The target is a putative cupin region from Bifidobacterium: MDAIRMTSAHTALMEQFPIEKDAIERHSIIENPLVQNELVVLDAGQEIAEHASDQLVIVTLINGSIEFTVQDTVQYMHGGDVIYMVPGELHKVKAMEQSYMSLTKINAKAVDCLEDEEAEKEAKALEKEEADAGKCDGCGCGK

The starting design is a 63-residue minibinder: SSEFWAALYRQQYERYYQIYLNLMEELRENGPDERTERVAKAIYYLAMQFYELYEEAEAELRQ

Modelled complex:
């Protein structure tokens, strides 16, 4: 029967979330205290107005083409491209064609703390031989 | 379906992990950069979130 029964995640994504005319649709994929990830489905010509976030923002394009503006610098994204913004950077989006975009917002302060915790664990494992009492060990996230 | 979600999560994991590796190579080639380091941490965390979701979806398929 079907020589290829397994559709790629990309193809199945388009079947699961058809693009609605003149619309932007958002579908939550990850929602926890540290990370929010949404699948954003945009018809051609749709725009997300200029704004800034107090979180780290990561945008990847699964399929389509978008014009991404960060602090007045215009970049054009195609499938596979990634753009990231730190808190406070203004950005806006225009879909140049029907597009599937993965939008992630991450609590940057929590990420900084995770790195410190991981480094501390690694140092602690090493310390059983050297007894190095690390400098400032993680009360507060180093800021 | 669980098959759809497992494939999506796996694809997203692989993609974000590759982005992480690219950022780490950039840091090695160009030297330390706080913005790049912070983003690399965030992307690594995101990749692991998708990997965890992939494992959960896979476990459901096997039951």
């Amino acid at each position: 029967m079907d020589a290829i029964r397994m559709t790629s995640a990309h193809t199945a994504l388009m079947e699961q979330f058809p693009i609605e005319k003149d619309a932007i649709e958002r579908h939550s994929i990850i929602e926890n205290p540290l990370v929010q990830n949404e699948l954003v489905v945009l018809d051609a010509g749709q725009e997300i107005a200029e704004h800034a976030s107090d979180q780290l923002v990561i945008v990847t394009l699964i399929n389509g083409s978008i014009e991404f503006t960060v602090q007045d610098t215009v970049q054009y994204m195609h499938g596979g491209d990634v753009i990231y913004m730190v808190p406070g950077e203004l950005h806006k989006v225009k879909a140049m064609e029907q597009s599937y975009m993965s939008l992630t917002k991450i609590n940057a302060k929590a990420v900084d703390c995770l790195e410190d915790e991981e480094a501390e664990k690694e140092a602690k494992a090493l310390e059983k031989e050297e007894a190095d009492a690390g400098k400032c060990d993680g009360c507060g996230c180093g800021k | 379906s669980s098959e759809f979600w497992a494939a999506l999560y796996r694809q997203q994991y692989e993609r974000y992990y590759q982005i992480y590796l690219n950022l780490m190579e950039e840091l090695r080639e160009n030297g330390p950069d706080e913005r790049t380091e912070r983003v690399a941490k965030a992307i690594y965390y995101l990749a692991m979130q998708f990997y965890e979701l992939y494992e959960e979806a896979e476990a459901e398929l096997r039951q």

The binder lays two helices against a site built largely from strands. On the target, these present hydrophobic residues such as I30, I58, V82 and Y84 alongside polar N32, T60 and S102. Helical segments add L13, V111 and acidic D112. All structures here are models, and every effect on binding comes from a calculation rather than an experiment.

Each candidate is made from the baseline, the best design so far, and compared with it.

## Candidate 1: positions 5, 16 and 19

Problem: How does the binder fare with W5->L, Y16->F and I19->L in its first helix?

Solution: Predicted binding is reduced. Binder W5 rests on target F17 and I29, and I19 on target V82, but neither leucine holds a steady contact. Lacking a hydroxyl, F16 gives up the hydrogen bonds to target T60 and S102 and leans on target I58 as the pose shifts. Any of these losses could be responsible.

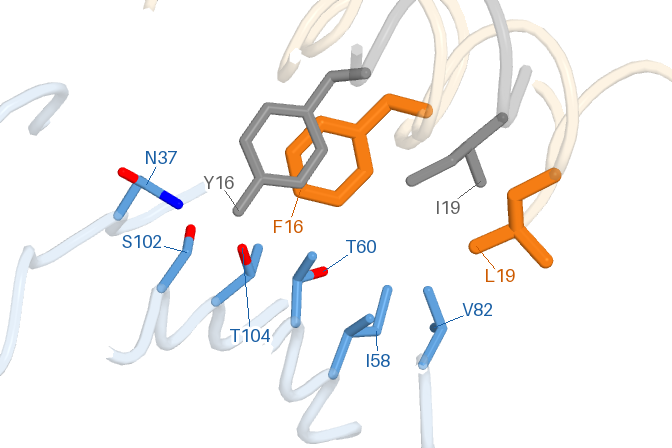
Y16->F and I19->L near target I58, T60, V82 and S102, with old side chains gray, new ones orange and target residues blue. Dashes in these pictures mark polar contacts in a single prediction; the text counts only contacts that most of the models share.

## Candidate 2: position 16

Problem: What follows from Y16->H alone?

Solution: It scores below the baseline. Histidine hydrogen-bonds to target T104 instead of T60 and S102. The binder moves, and its second helix loses contacts with target Y84 and E89. The shorter ring probably cannot reproduce tyrosine's fit.

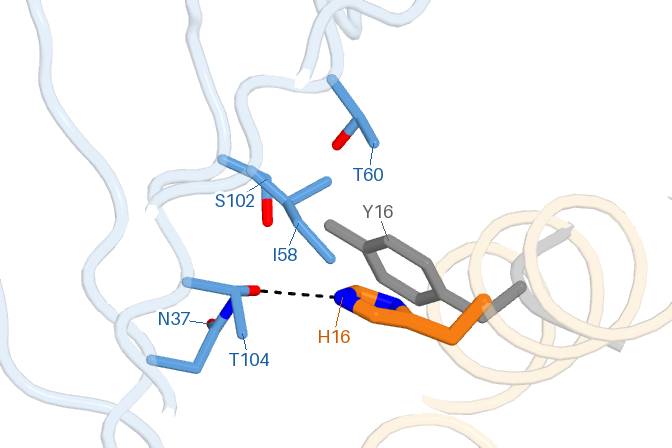
Y16->H with target T60, S102 and T104.

## Candidate 3: positions 4, 11 and 53

Problem: What do F4->I, Q11->E and L53->F do together?

Solution: The candidate falls far behind in the prediction, with no reliable placement on the target. In the baseline, binder F4 nestles among target A12, L13, Q16 and F17, L53 meets target I30, and Q11 is peripheral. Losing the F4 ring is a plausible cause, though it is not tested separately.

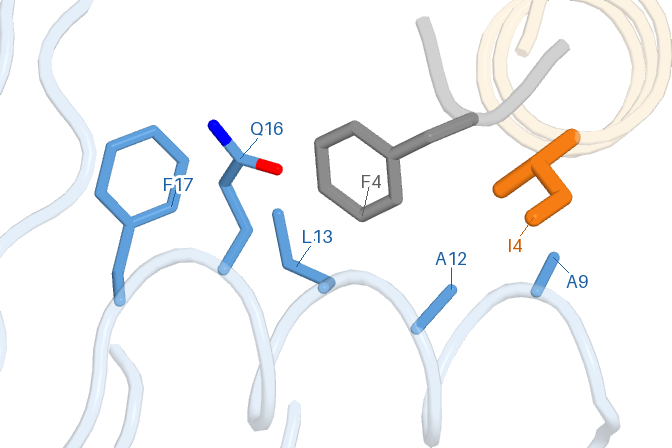
F4->I with target A12, L13, Q16 and F17.

## Candidate 4: position 7

Problem: Does A7->E, which adds a negative charge to the first helix, matter?

Solution: Predicted binding is essentially unchanged. Neither side chain engages the target consistently, so the charge seems to have little to act on. The baseline keeps alanine.

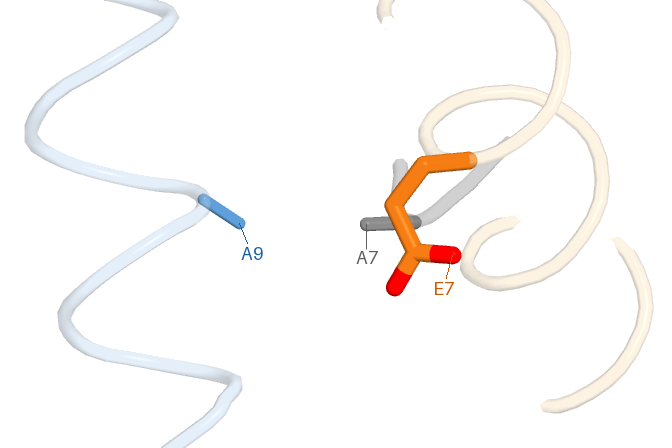
A7->E near target A9.

## Candidate 5: position 15

Problem: What is the effect of R15->P?

Solution: It scores far below the baseline, and the model cannot dock it with confidence. Binder R15 hydrogen-bonds to the backbone of target L61 and G80. Proline offers no such donor and may also distort the helix.

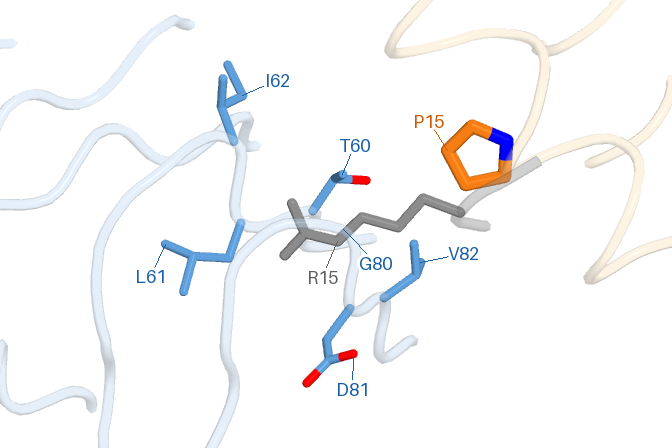
R15->P with target L61, G80 and V82.

## Candidate 6: positions 29, 38 and 45

Problem: Where do E29->R, R38->I and Y45->I leave the design?

Solution: They leave it about level in the prediction and are not kept. Binder position 29 has no regular partner either way. I38 forfeits the salt bridge to target D112, while I45 retains target L34 and L114 but loses V35. Binder A42 gains target I106. The lost contacts may be dispensable, or the changes may offset one another.

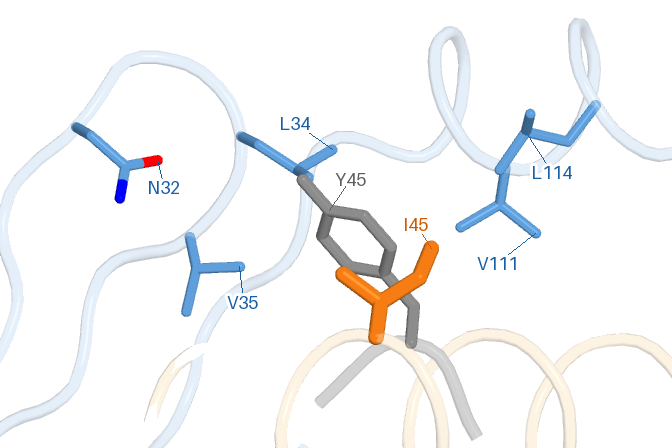
Y45->I with target L34, V35 and L114.

## Candidate 7: position 8

Problem: How does L8->S, from hydrophobic to small and polar, compare?

Solution: It comes out behind in the prediction. Neither residue has a lasting target contact, so the cause is unclear. Binder F4 loses target F17 and Y16 stops packing against target T60, suggesting that leucine helps seat the first helix indirectly.

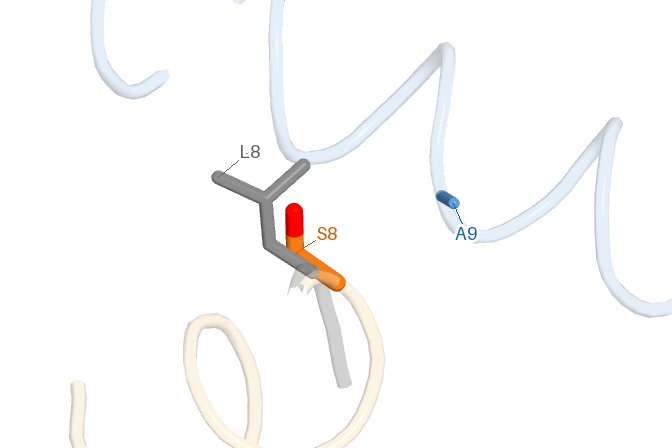
L8->S near target A9.

## Candidate 8: position 15

Problem: What happens with R15->I?

Solution: Predicted binding is sharply reduced, and no dependable pose emerges. Isoleucine fits a helix better than proline, so helix breaking is unlikely to be the whole explanation at this position. Both lack arginine's reach and its ability to donate hydrogen bonds to the target backbone around G80.

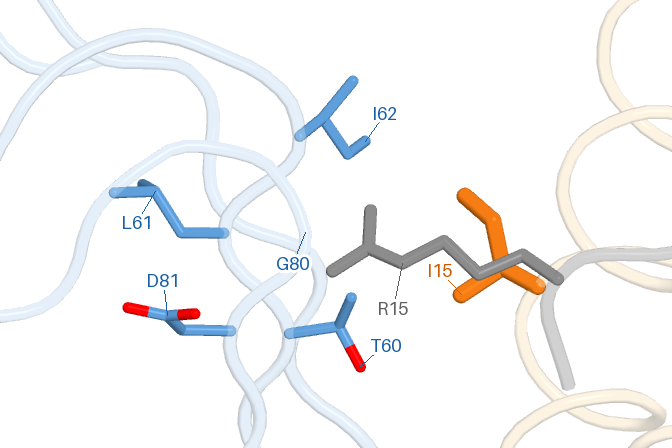
R15->I with target L61, I62 and G80.

## Candidate 9: positions 15, 42 and 50

Problem: And if R15->I comes with A42->W and F50->L?

Solution: This scores far below the baseline, again without a trustworthy pose. Tryptophan may crowd the spot where binder A42 meets target V111, and leucine removes the ring lying on target I30 and N37. But R15->I does comparable damage alone, so neither companion can be judged.

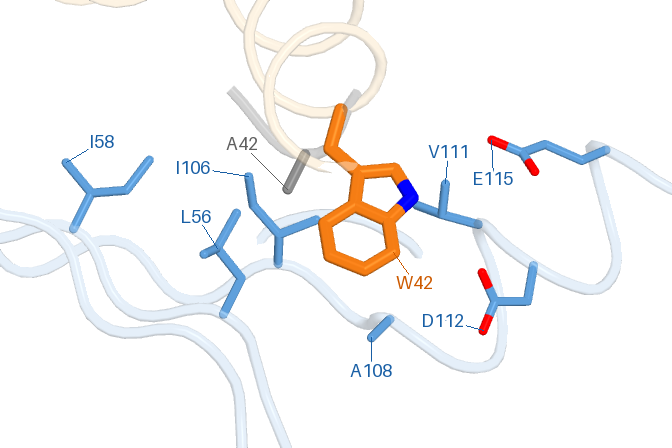
A42->W with target L56, I106 and V111.

## Candidate 10: position 43

Problem: What does I43->F do in the second helix?

Solution: Predicted binding is improved, and this becomes the baseline. Binder I43 reaches only target I58, whereas phenylalanine spans I58, V82 and Y84. Its broad ring appears to cover this hydrophobic strand surface more fully. The gain comes despite lost contacts in the first helix, including the hydrogen bond from binder Y16 to target S102.

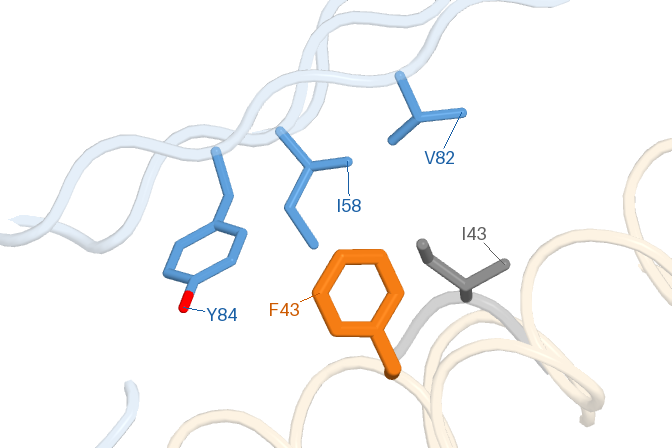
I43->F with target I58, V82 and Y84.

## Candidate 11: positions 15, 43 and 45

Problem: How does the new baseline respond to R15->E, F43->W and Y45->W?

Solution: The result is far behind in the prediction, and its position on the target is uncertain. Glutamate cannot donate arginine's hydrogen bond to the backbone of target G80. The tryptophans add bulk where binder F43 already covers target I58, V82 and Y84, and Y45 covers L34 and V35. Earlier results cast suspicion on position 15 without clearing the others.

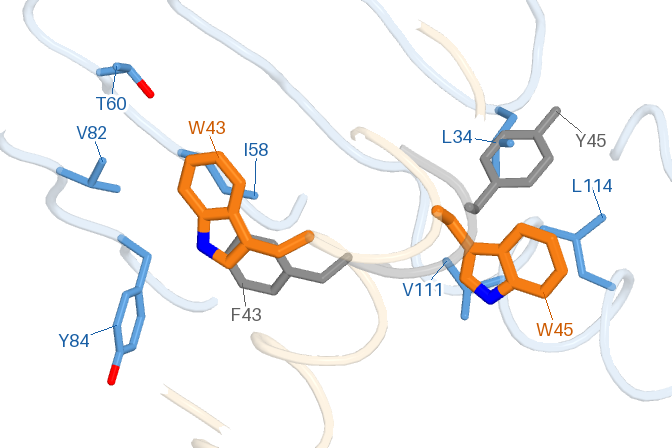
F43->W and Y45->W with target L34, I58, V82 and Y84.

## Candidate 12: positions 9, 35 and 44

Problem: What comes of Y9->E, R35->Y and Y44->F?

Solution: Predicted binding drops steeply, and the model finds no convincing arrangement. In the baseline, binder Y9 only grazes target I29, R35 lies against target V86, and Y44 has no consistent partner. Such modest contacts do not explain so large a loss.

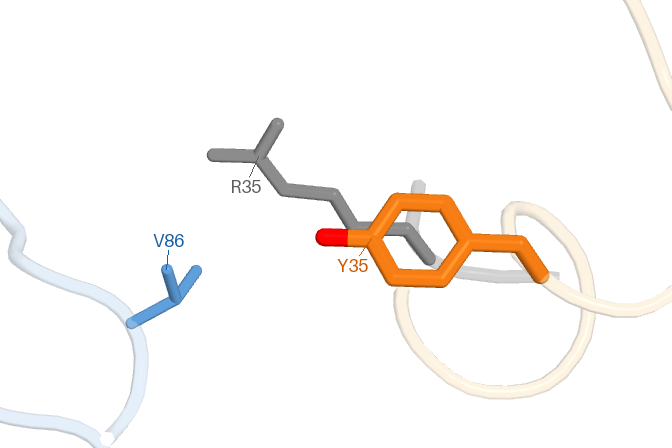
R35->Y near target V86, with the variant laid onto the earlier design's pose.

## Candidate 13: positions 16, 41 and 43

Problem: How do Y16->S, K41->N and F43->W fare as a set?

Solution: They score far below the baseline and yield no credible pose. Serine is probably too short to bridge target T60 and V82 as binder Y16 does, and asparagine cannot form the salt bridge from binder K41 to target E115. Tryptophan at binder position 43 has now accompanied two large losses, but never acts alone.

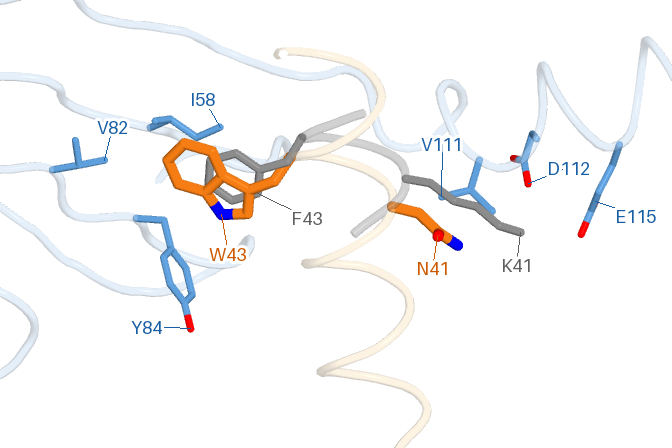
F43->W and K41->N with target I58, V82, Y84 and E115.

## Candidate 14: positions 41, 44 and 49

Problem: What is the outcome of K41->Y, Y44->K and Q49->F?

Solution: The candidate comes out far behind in the prediction. Binder Y41 still touches target E115 but loses the salt bridge and the contact with V111. F49 trades a hydrogen bond to target N32 for packing on I30 and V35, while position 44 stays unengaged. The lost polar pairings may contribute, in unknown shares.

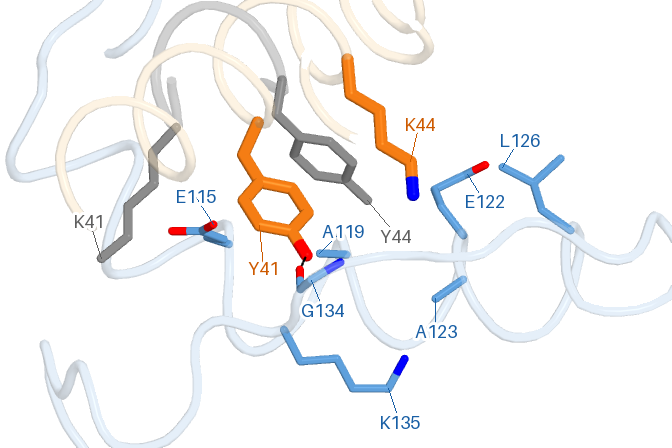
K41->Y and Y44->K with target E115, E122 and L126.

## Candidate 15: position 16

Problem: What does Y16->H do now that the binder carries F43?

Solution: Predicted binding is greatly reduced. Histidine preserves the hydrogen bond to target T60, yet packing on target V82 disappears and the binder shifts. A hydrogen bond alone is evidently not enough, and tyrosine's size and reach probably matter too.

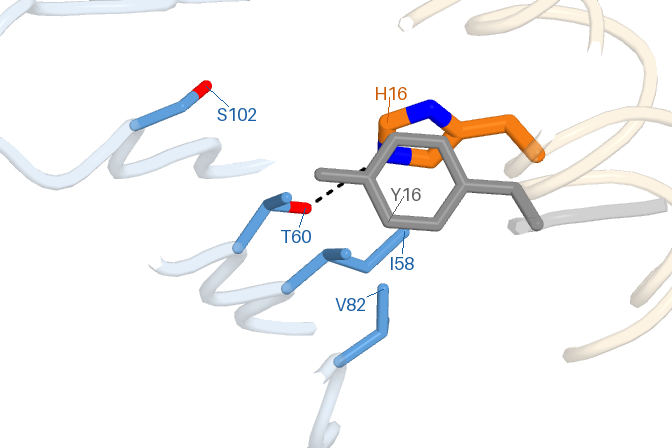
Y16->H with target T60, V82 and S102.

## Candidate 16: position 35

Problem: What follows when R35->E reverses a charge in the second helix?

Solution: It scores above the baseline and is carried forward. Both side chains lie against target V86, and arginine's original salt bridge to target E89 is already absent from the baseline. Elsewhere, binder Q12 gains a hydrogen bond to target S102. That may help, but the local contacts do not account for the gain.

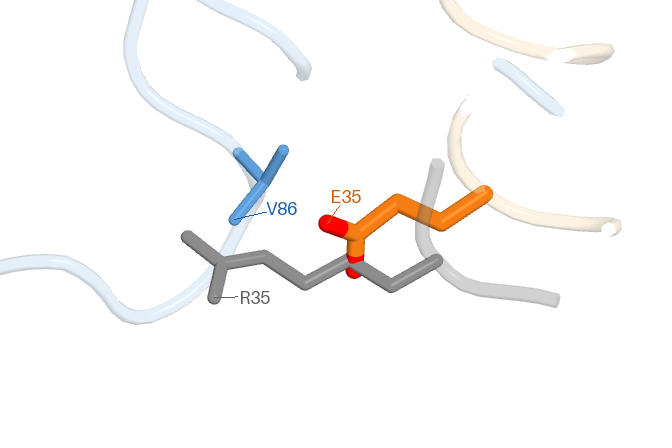
R35->E beside target V86.

## Candidate 17: position 45

Problem: How much difference does Y45->V make?

Solution: Very little, with predicted binding about the same, so tyrosine stays. Binder Y45 covers target L34, V35 and L114, while valine only brushes V35. New packing by binder A42 on target L56, and by Q49 on target I30 and V35, may compensate. As with isoleucine earlier, the ring appears optional.

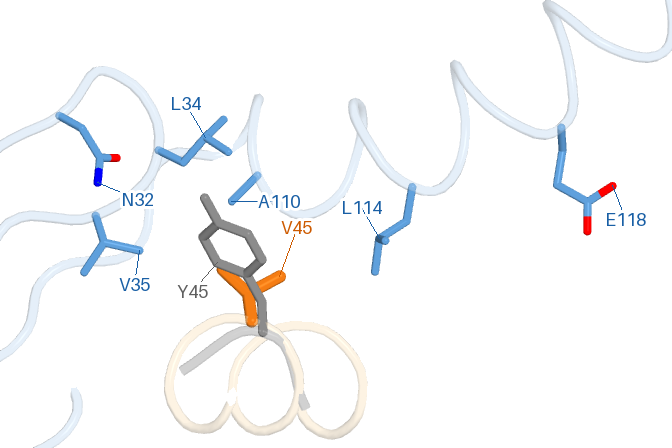
Y45->V with target L34, V35 and L114.

## Candidate 18: position 49

Problem: What does Q49->M do by itself?

Solution: It comes out behind in the prediction. Methionine settles against target I30, L34 and V35 but gives up glutamine's hydrogen bond to target N32, and binder Y45 loses target V35. In this setting, the added hydrophobic contact apparently does not repay those losses.

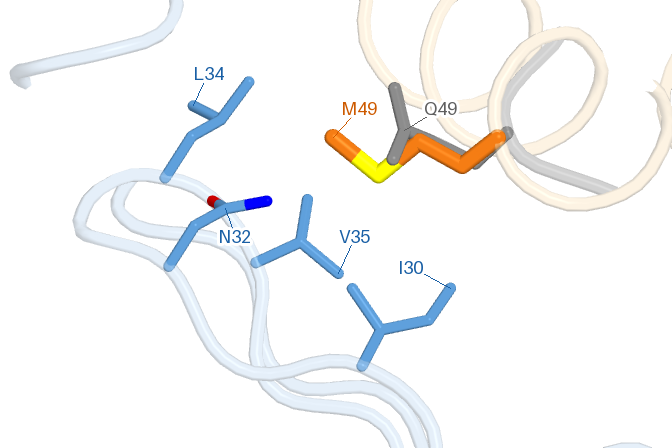
Q49->M with target I30, N32, L34 and V35.

## Candidate 19: positions 37, 44 and 49

Problem: What if Q49->M is combined with E37->R and Y44->R?

Solution: Predicted binding is improved, and all three replacements are kept. Binder E37 has no steady partner, whereas R37 forms a salt bridge with target D112. R44, like the tyrosine before it, holds no regular contact, and M49 only skims target I30 and N32. Since Q49->M alone scores lower, the gain presumably depends on one or both arginines. The salt bridge is an attractive explanation, but no candidate isolates it.

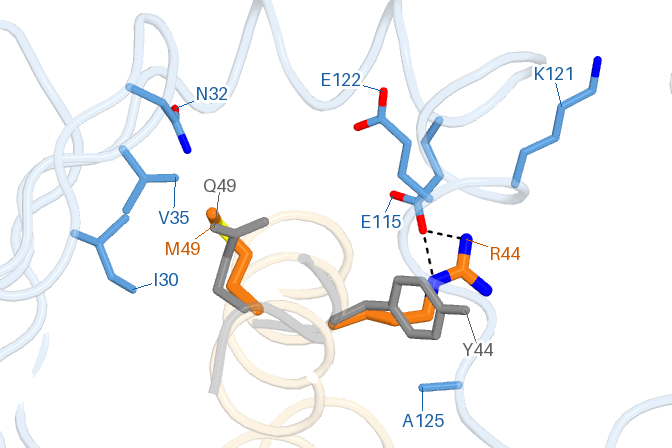
Y44->R and Q49->M with target I30, N32, E115 and E122.

## The resulting design

Candidate 19 is the best overall, carrying R35->E, E37->R, I43->F, Y44->R and Q49->M. It scores far above the starting design, and its interface is modelled with confidence.

Its sequence is: SSEFWAALYRQQYERYYQIYLNLMEELRENGPDEETRRVAKAFRYLAMMFYELYEEAEAELRQ

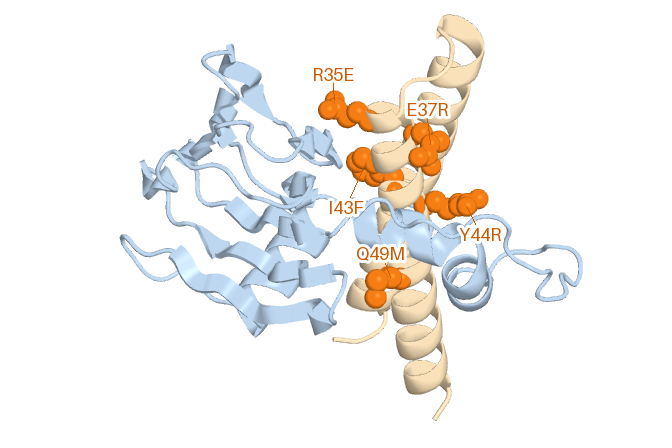
The whole final complex, with the target pale blue, the binder pale orange and side chains that differ from the start as orange spheres.

## What this target wants

On the strand surface, the predictions favor phenylalanine at binder position 43, covering target I58, V82 and Y84. They favor tyrosine at 16, which combines packing on target V82 with a hydrogen bond to T60. Arginine is preferred at 15, although in the final model it packs on target V82 without its earlier backbone hydrogen bonds. Leucine outperforms serine at 8.

Hydrophobic side chains carry much of the remaining interface. Binder F4 and W5 lie around target L13, L46 meets target I58 and T104, and F50 and L53 cover target I30. Their individual importance is untested.

Along the second helix, the best model places positive binder residues R37, R38 and K41 against target D112, with K41 also pairing with D116. The preference is local, since glutamate scores above arginine at binder position 35. Position 45 tolerates smaller hydrophobic residues, and position 7 accepts glutamate.

The predictions argue against proline or isoleucine at binder position 15, histidine at 16, and methionine at 49 without accompanying changes. Tryptophan at 42 or 43 deserves caution, though it appears only among other replacements.